Substitutions in a nanobody designed against PrtN

The target was PrtN, a pyocin activator protein from Pseudomonadota. Its site was mostly helical, with hydrophobic side chains bordered by acidic and basic ones. The effects reported here, like the structures, came from prediction and may differ from what real proteins would do.

Target sequence: MNTPFLLIAMYDARAVIPIEWVARDFFSHLTAEKLVRKISAGDIALPLVRIEDSARCAKGVALLDLAAYIDRRVEAARKECQQLTGQG

Starting nanobody: QVQLVESGGGLVQAGGSLRLSCAASGFTSPILIMAWYRQAPGKEREWVAAIMAASGRAKYADSVKGRFTISRDNAKNTVYLQMNSLKPEDTAVYYCYVLGDGGYWGQGTQVTVSA

Modelled complex:
Amino acid sequence: MNTPFLLIAMYDARAVIPIEWVARDFFSHLTAEKLVRKISAGDIALPLVRIEDSARCAKGVALLDLAAYIDRRVEAARKECQQLTGQG
Amino acid sequence: QVQLVESGGGLVQAGGSLRLSCAASGFTSPILIMAWYRQAPGKEREWVAAIMAASGRAKYADSVKGRFTISRDNAKNTVYLQMNSLKPEDTAVYYCYVLGDGGYWGQGTQVTVSA
């Protein structure tokens, strides 16, 4: 998969991607606030990075965790399709 | 089923222009990233440009900045690569890559830039 390389290119090799950018680019049906709530509730398995221990601090997602999340979602969809259709 | 249809390759003289197209169909999930790569003979495939499908934000390899433009047509799920001021060093097979419910490659289209 080319996911980590493409994210590095798209985000200028930032280690942590601001949550607003993650929402804009990958969760466009959600506001950043809703994305944070879904991550915190465990509905989206994506580790949230906080700059401070404050609830109002800037938040983001590690670039490599975002890449892994995307790849896991794709692989899970392929396995479900194979199981439902019986095709490998 | 996913299909990527590439077009626009060919032979062009140095200083000329070409426009590549890649039309994506058959995706059951939203397309996330669309990109162009290229591979010259005897070299590894290298990234050229990419565009975020949702935001339209684009990035380029340093070797093509200012000469190439990637764009997306939302209605057609098509990515384009406008290549201007072409050089012999741009000679390669160009591949469309689309990330959505998987990562998919086009078949490649040859671009040849003659002196």

Residues are numbered sequentially along each chain, not by an antibody scheme. At the start, the binder's CDR2 lay against target M10, Y11, D25 and F26, with salt bridges from binder R57 to target D25 and from binder K59 to target D12. Binder I33 and Y97 rested on target L6. Each round made substitutions in the incumbent, the best design so far, and was compared with it.

Round 1 changed A to L at position 58, in CDR2, and ranked worse. The alanine had only grazed target M10, and with leucine the complex could not be modelled reliably. The larger side chain may have disturbed its two salt-bridging neighbours.

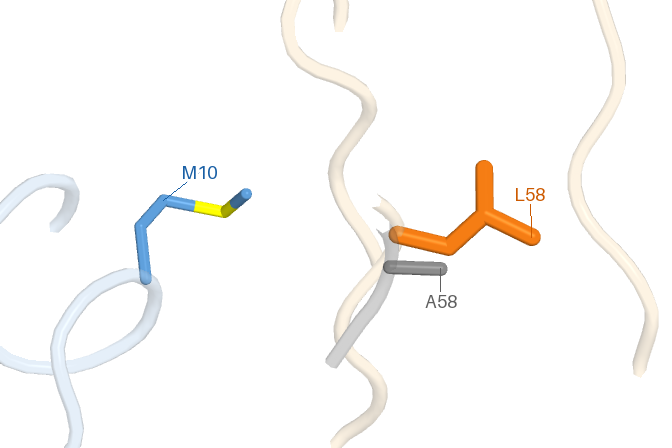
A to L at position 58 near target M10, with the old side chain gray, the new one orange and target residues blue. Each close-up shows one of several predicted models, with close polar atoms joined by dashes; some don't hold up in repeat predictions, and the text doesn't count them.

Round 2 combined G to K at position 100 with Y to S at position 104, both in CDR3. The ranking was about level, so the incumbent stayed. Lysine, like glycine, only brushed target V74, and neither residue at 104 held a steady contact. Packing appeared elsewhere, including binder L32 on target I70, without a net benefit.

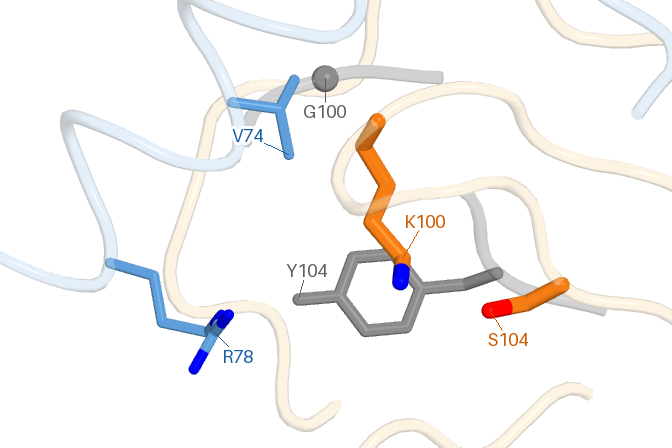
G to K at position 100 and Y to S at position 104, with target V74 and R78.

Round 3 paired R to Y at position 57, in CDR2, with D to W at position 101, in CDR3, and came out far behind in the prediction. Besides its salt bridge, binder R57 had packed on target Y11 and hydrogen-bonded to the backbone of target M10, while binder D101 had only skimmed target V74 and R78. The variant had no dependable binding mode. Tyrosine cannot form the salt bridge, but the bulky tryptophan could also have been responsible.

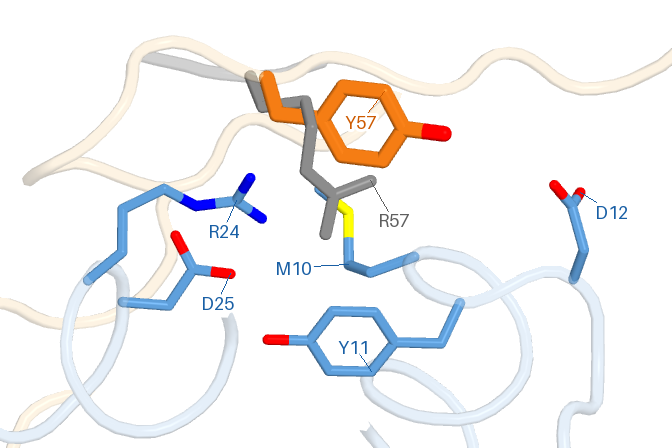
R to Y at position 57, with target M10, Y11, D12, R24 and D25.

In round 4, M to K at position 52 and R to L at position 57 were together predicted to be very damaging. Binder M52 had nestled against target M10, Y11, D25 and F26. No reliable complex emerged, plausibly because CDR2 now brought a charge to a largely hydrophobic patch while losing the one that paired with target D25. The two effects could not be separated.

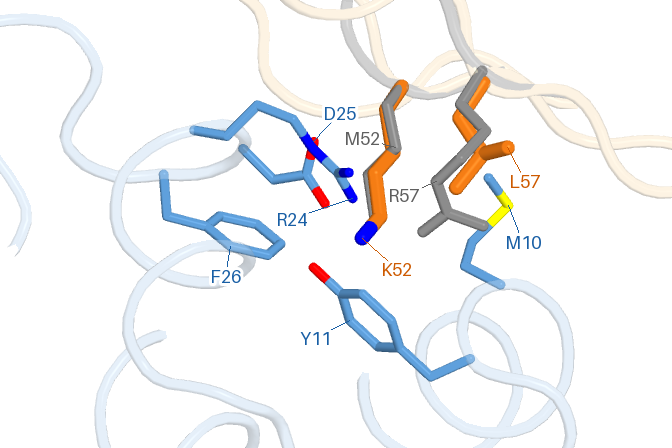
M to K at position 52 and R to L at position 57, laid onto the earlier design's pose, with target M10, Y11, R24, D25 and F26.

Round 5 tried K to R at position 59, in CDR2, which ranked worse. The lysine had lain across target A9 and M10 while pairing with target D12. Arginine kept the charge, yet the binder's placement became uncertain, suggesting that side-chain shape mattered too.

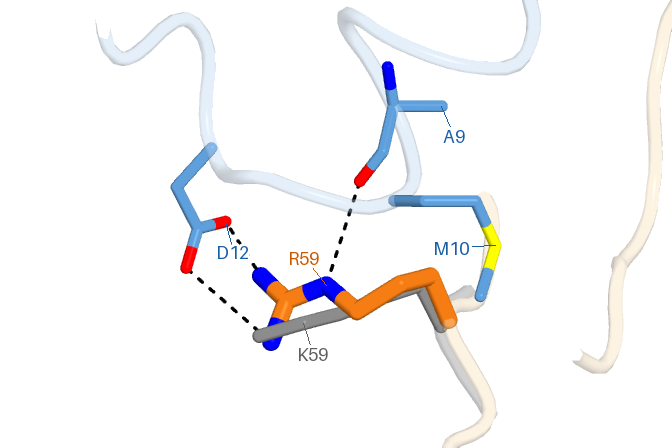
K to R at position 59, with target A9, M10 and D12.

Round 6 changed Y to R at position 104, came out far ahead in the prediction and became the incumbent. The tyrosine had made no lasting contact, whereas the arginine packed on target R78. Binder L99 also settled on target V74, and binder G102 formed a backbone-to-backbone hydrogen bond with that residue. Two arginines can stack despite their like charges, and this contact may have helped seat the whole of CDR3.

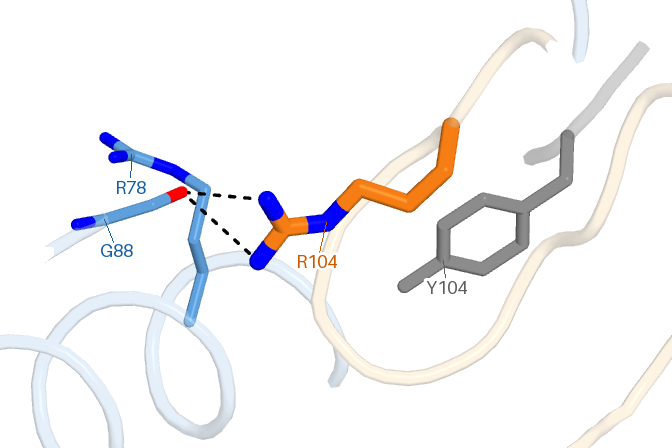
Y to R at position 104, with target R78 and G88.

With R to S at position 104, round 7 ranked far worse. Serine made no stable contact, and the interactions of binder L99 and G102 with target V74 both disappeared. This supported the idea that arginine held the loop in place, and fitted round 2, where serine had replaced an equally idle tyrosine.

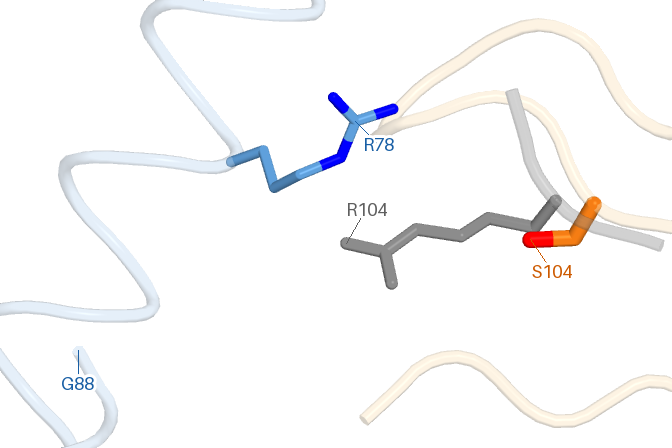
R to S at position 104, with target R78 and G88.

Round 8 made the substitution L to R at position 99, in CDR3, and fell far behind in the prediction. Leucine had packed on target V74, and the arginine variant found no convincing placement. A long, charged side chain was probably a poor match for that nonpolar contact.

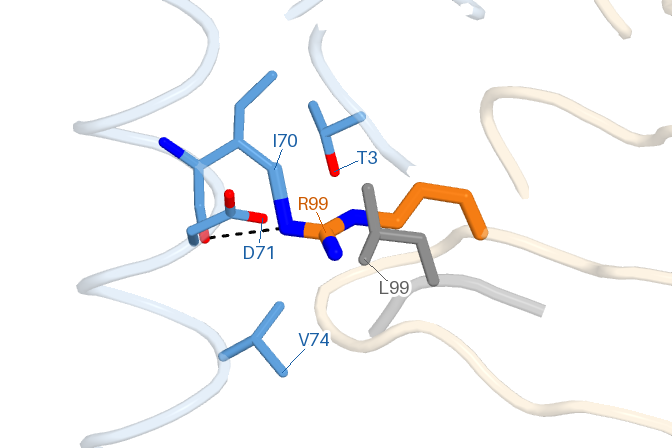
L to R at position 99, with target T3, I70, D71 and V74.

In round 9, D to Q at position 101 was predicted to be advantageous and was carried forward. Aspartate had packed only on target A77. Glutamine reached target R78 and C81 as well, and binder L99 added a contact with target T3. The longer, neutral side chain seemed better able to lie along the helix.

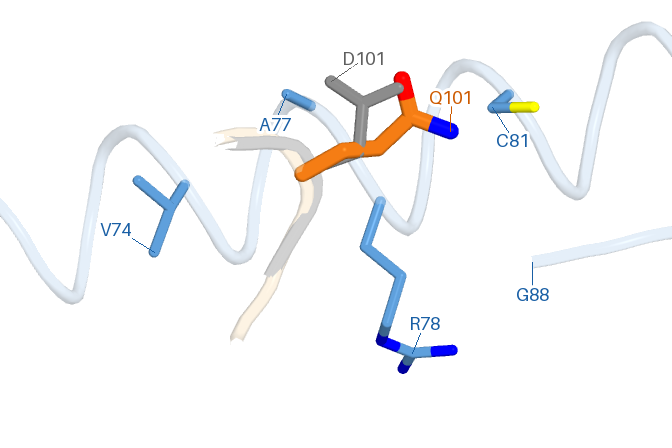
D to Q at position 101, with target V74, A77, R78, C81 and G88.

Round 10 combined S to A at position 29, in CDR1, with M to I at position 52. The pair ranked better, and both joined the incumbent. Position 29 stayed at the fringe of target A77, while isoleucine kept target M10 and D25 but gave up Y11 and F26. These contacts did not explain the gain, and neither substitution could be credited alone.

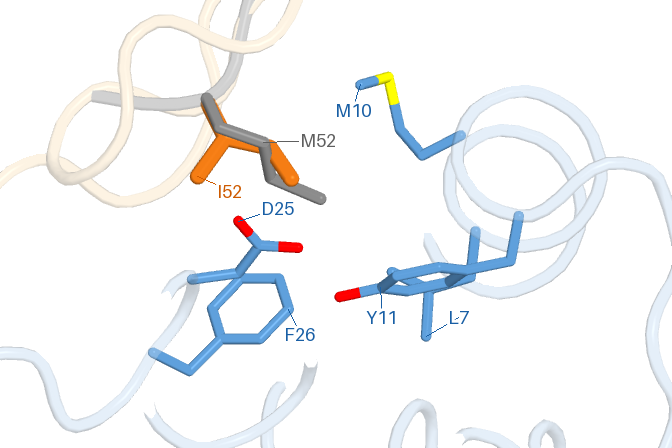
M to I at position 52, with target L7, M10, Y11, D25 and F26.

Round 11 changed T to S at position 28, in CDR1, which was predicted to be tolerated but was not adopted, as the ranking hardly moved. Both residues made only glancing contact with target C81, so the missing methyl group presumably had little to do.

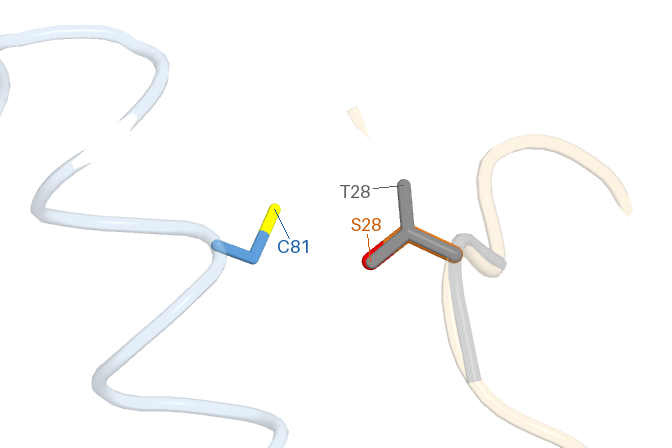
T to S at position 28, with target C81.

Round 12 introduced L to Y at position 32, in CDR1, and I to Y at position 52, and came out behind in the prediction. Binder Y32 packed on target F26 and V74, which leucine had only brushed. Binder Y52 added target Y11 and F26 and hydrogen-bonded to the backbone of target M10. However, binder R57 lost its own bond to that backbone and its salt bridge to target D25. The added bulk may have displaced interactions worth more than the new packing.

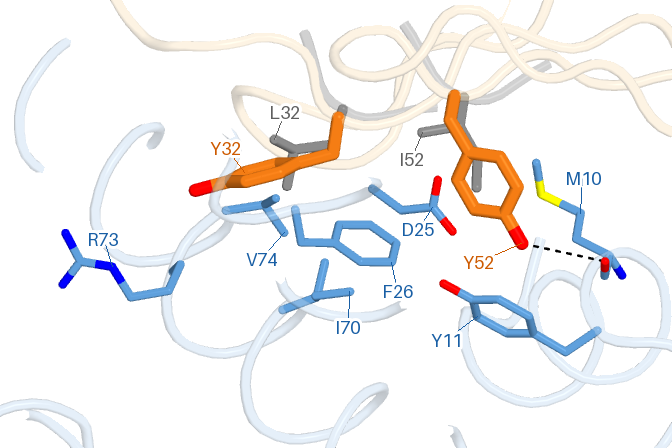
I to Y at position 52 and L to Y at position 32, with target M10, Y11, D25, F26, I70, R73 and V74.

Y to K at position 97, at the base of CDR3, ranked far worse in round 13. The tyrosine had packed on target N2 and L6, whereas lysine merely grazed target M1. Binder L99 lost target V74, and binder Q101 lost target A77 and R78, suggesting that the ring had also supported the rest of the loop.

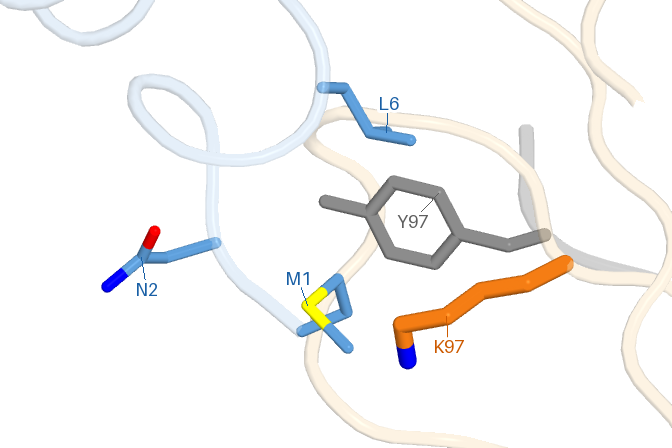
Y to K at position 97, with target M1, N2 and L6.

Round 14 tried L to Q at position 99 and ranked worse. Leucine had packed on target T3 and V74, and glutamine kept V74 while hydrogen-bonding to target T3 and D71. Those bonds may not have repaid the cost of removing water from a polar group. As in round 8, the position appeared to prefer a hydrophobic residue.

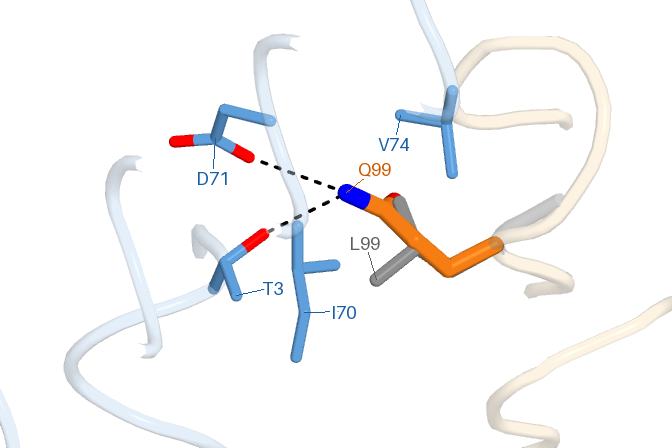
L to Q at position 99, with target T3, I70, D71 and V74.

In round 15, Y to V at position 97 was predicted to be highly damaging. Valine lost the packing on target N2 and L6 and only brushed target M1. Binder L99 shifted from target V74 to L6, and binder Q101 left target A77. Since valine is uncharged, lysine's charge was unlikely to be the whole explanation for round 13.

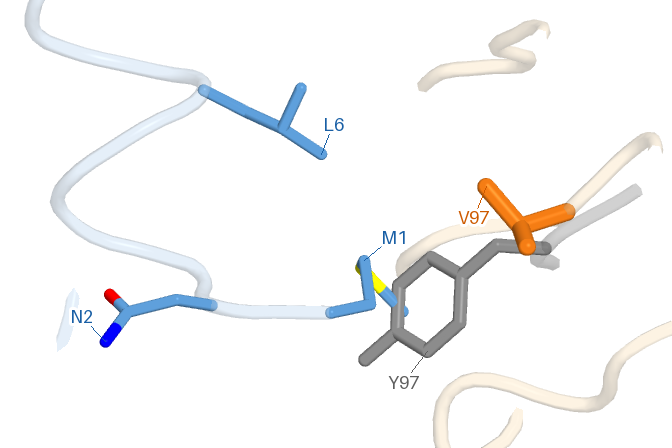
Y to V at position 97, with target M1, N2 and L6.

Round 16 changed I to A at position 33, in CDR1, and came out behind in the prediction. Isoleucine had spanned target L6 and F26, and alanine kept no steady contact. Binder I52 picked up target F26, but this apparently did not compensate for the lost hydrophobic packing.

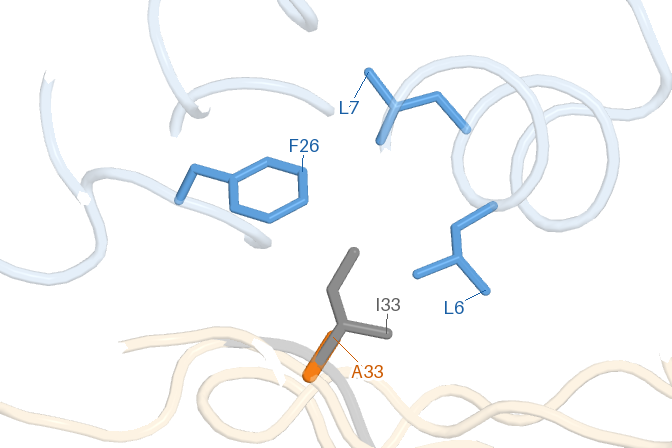
I to A at position 33, with target L6, L7 and F26.

Round 17 substituted Y to E at position 97 and ranked far worse. Glutamate scarcely reached target N2 and L6, and binder L99 and Q101 again lost their hold on target V74, A77 and R78. Positive, negative and small nonpolar replacements had all loosened CDR3, pointing to a need for tyrosine's large ring.

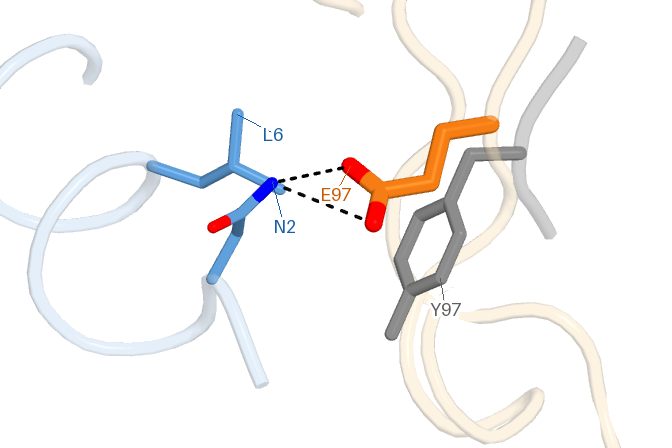
Y to E at position 97, with target N2 and L6.

The best design was the incumbent from round 10, which ranked far better than the start and had a confidently predicted interface. It carried S to A at position 29, M to I at position 52, D to Q at position 101 and Y to R at position 104. In its model, binder R104 hydrogen-bonded to the backbone of target G88 instead of packing on target R78, so the arginine's exact role remained uncertain.

Final nanobody: QVQLVESGGGLVQAGGSLRLSCAASGFTAPILIMAWYRQAPGKEREWVAAIIAASGRAKYADSVKGRFTISRDNAKNTVYLQMNSLKPEDTAVYYCYVLGQGGRWGQGTQVTVSA

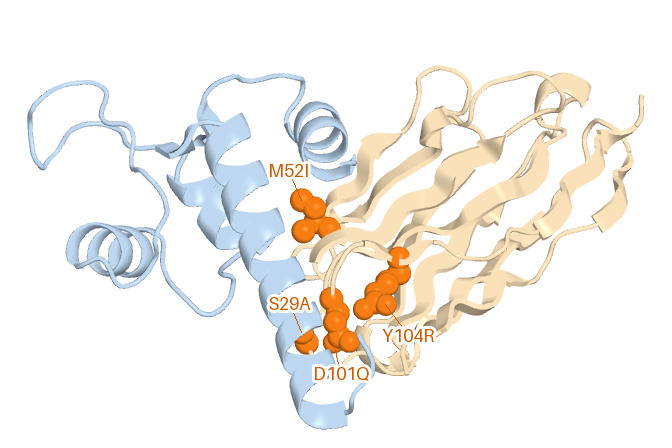
The whole final complex, with the target pale blue, the binder pale orange and the side chains that differ from the start as orange spheres.

Overall, the predictions favored a binder with hydrophobic or aromatic side chains at the centre of the site: tyrosine at 97 on target N2 and L6, isoleucine at 33 on target L6 and F26, leucine at 99 on target T3 and V74, and a moderately sized nonpolar residue at 52 on target M10. Beside these, they favored lysine at 59 for target D12 and arginine at 57 for target D25, although position 57 was never changed alone. Toward the target's C-terminus, they preferred glutamine to aspartate at 101, and the long, basic arginine at 104. They argued against replacing the ring at 97, shrinking 33, making 99 polar or charged, and adding bulk in CDR2 that might disturb its salt bridges.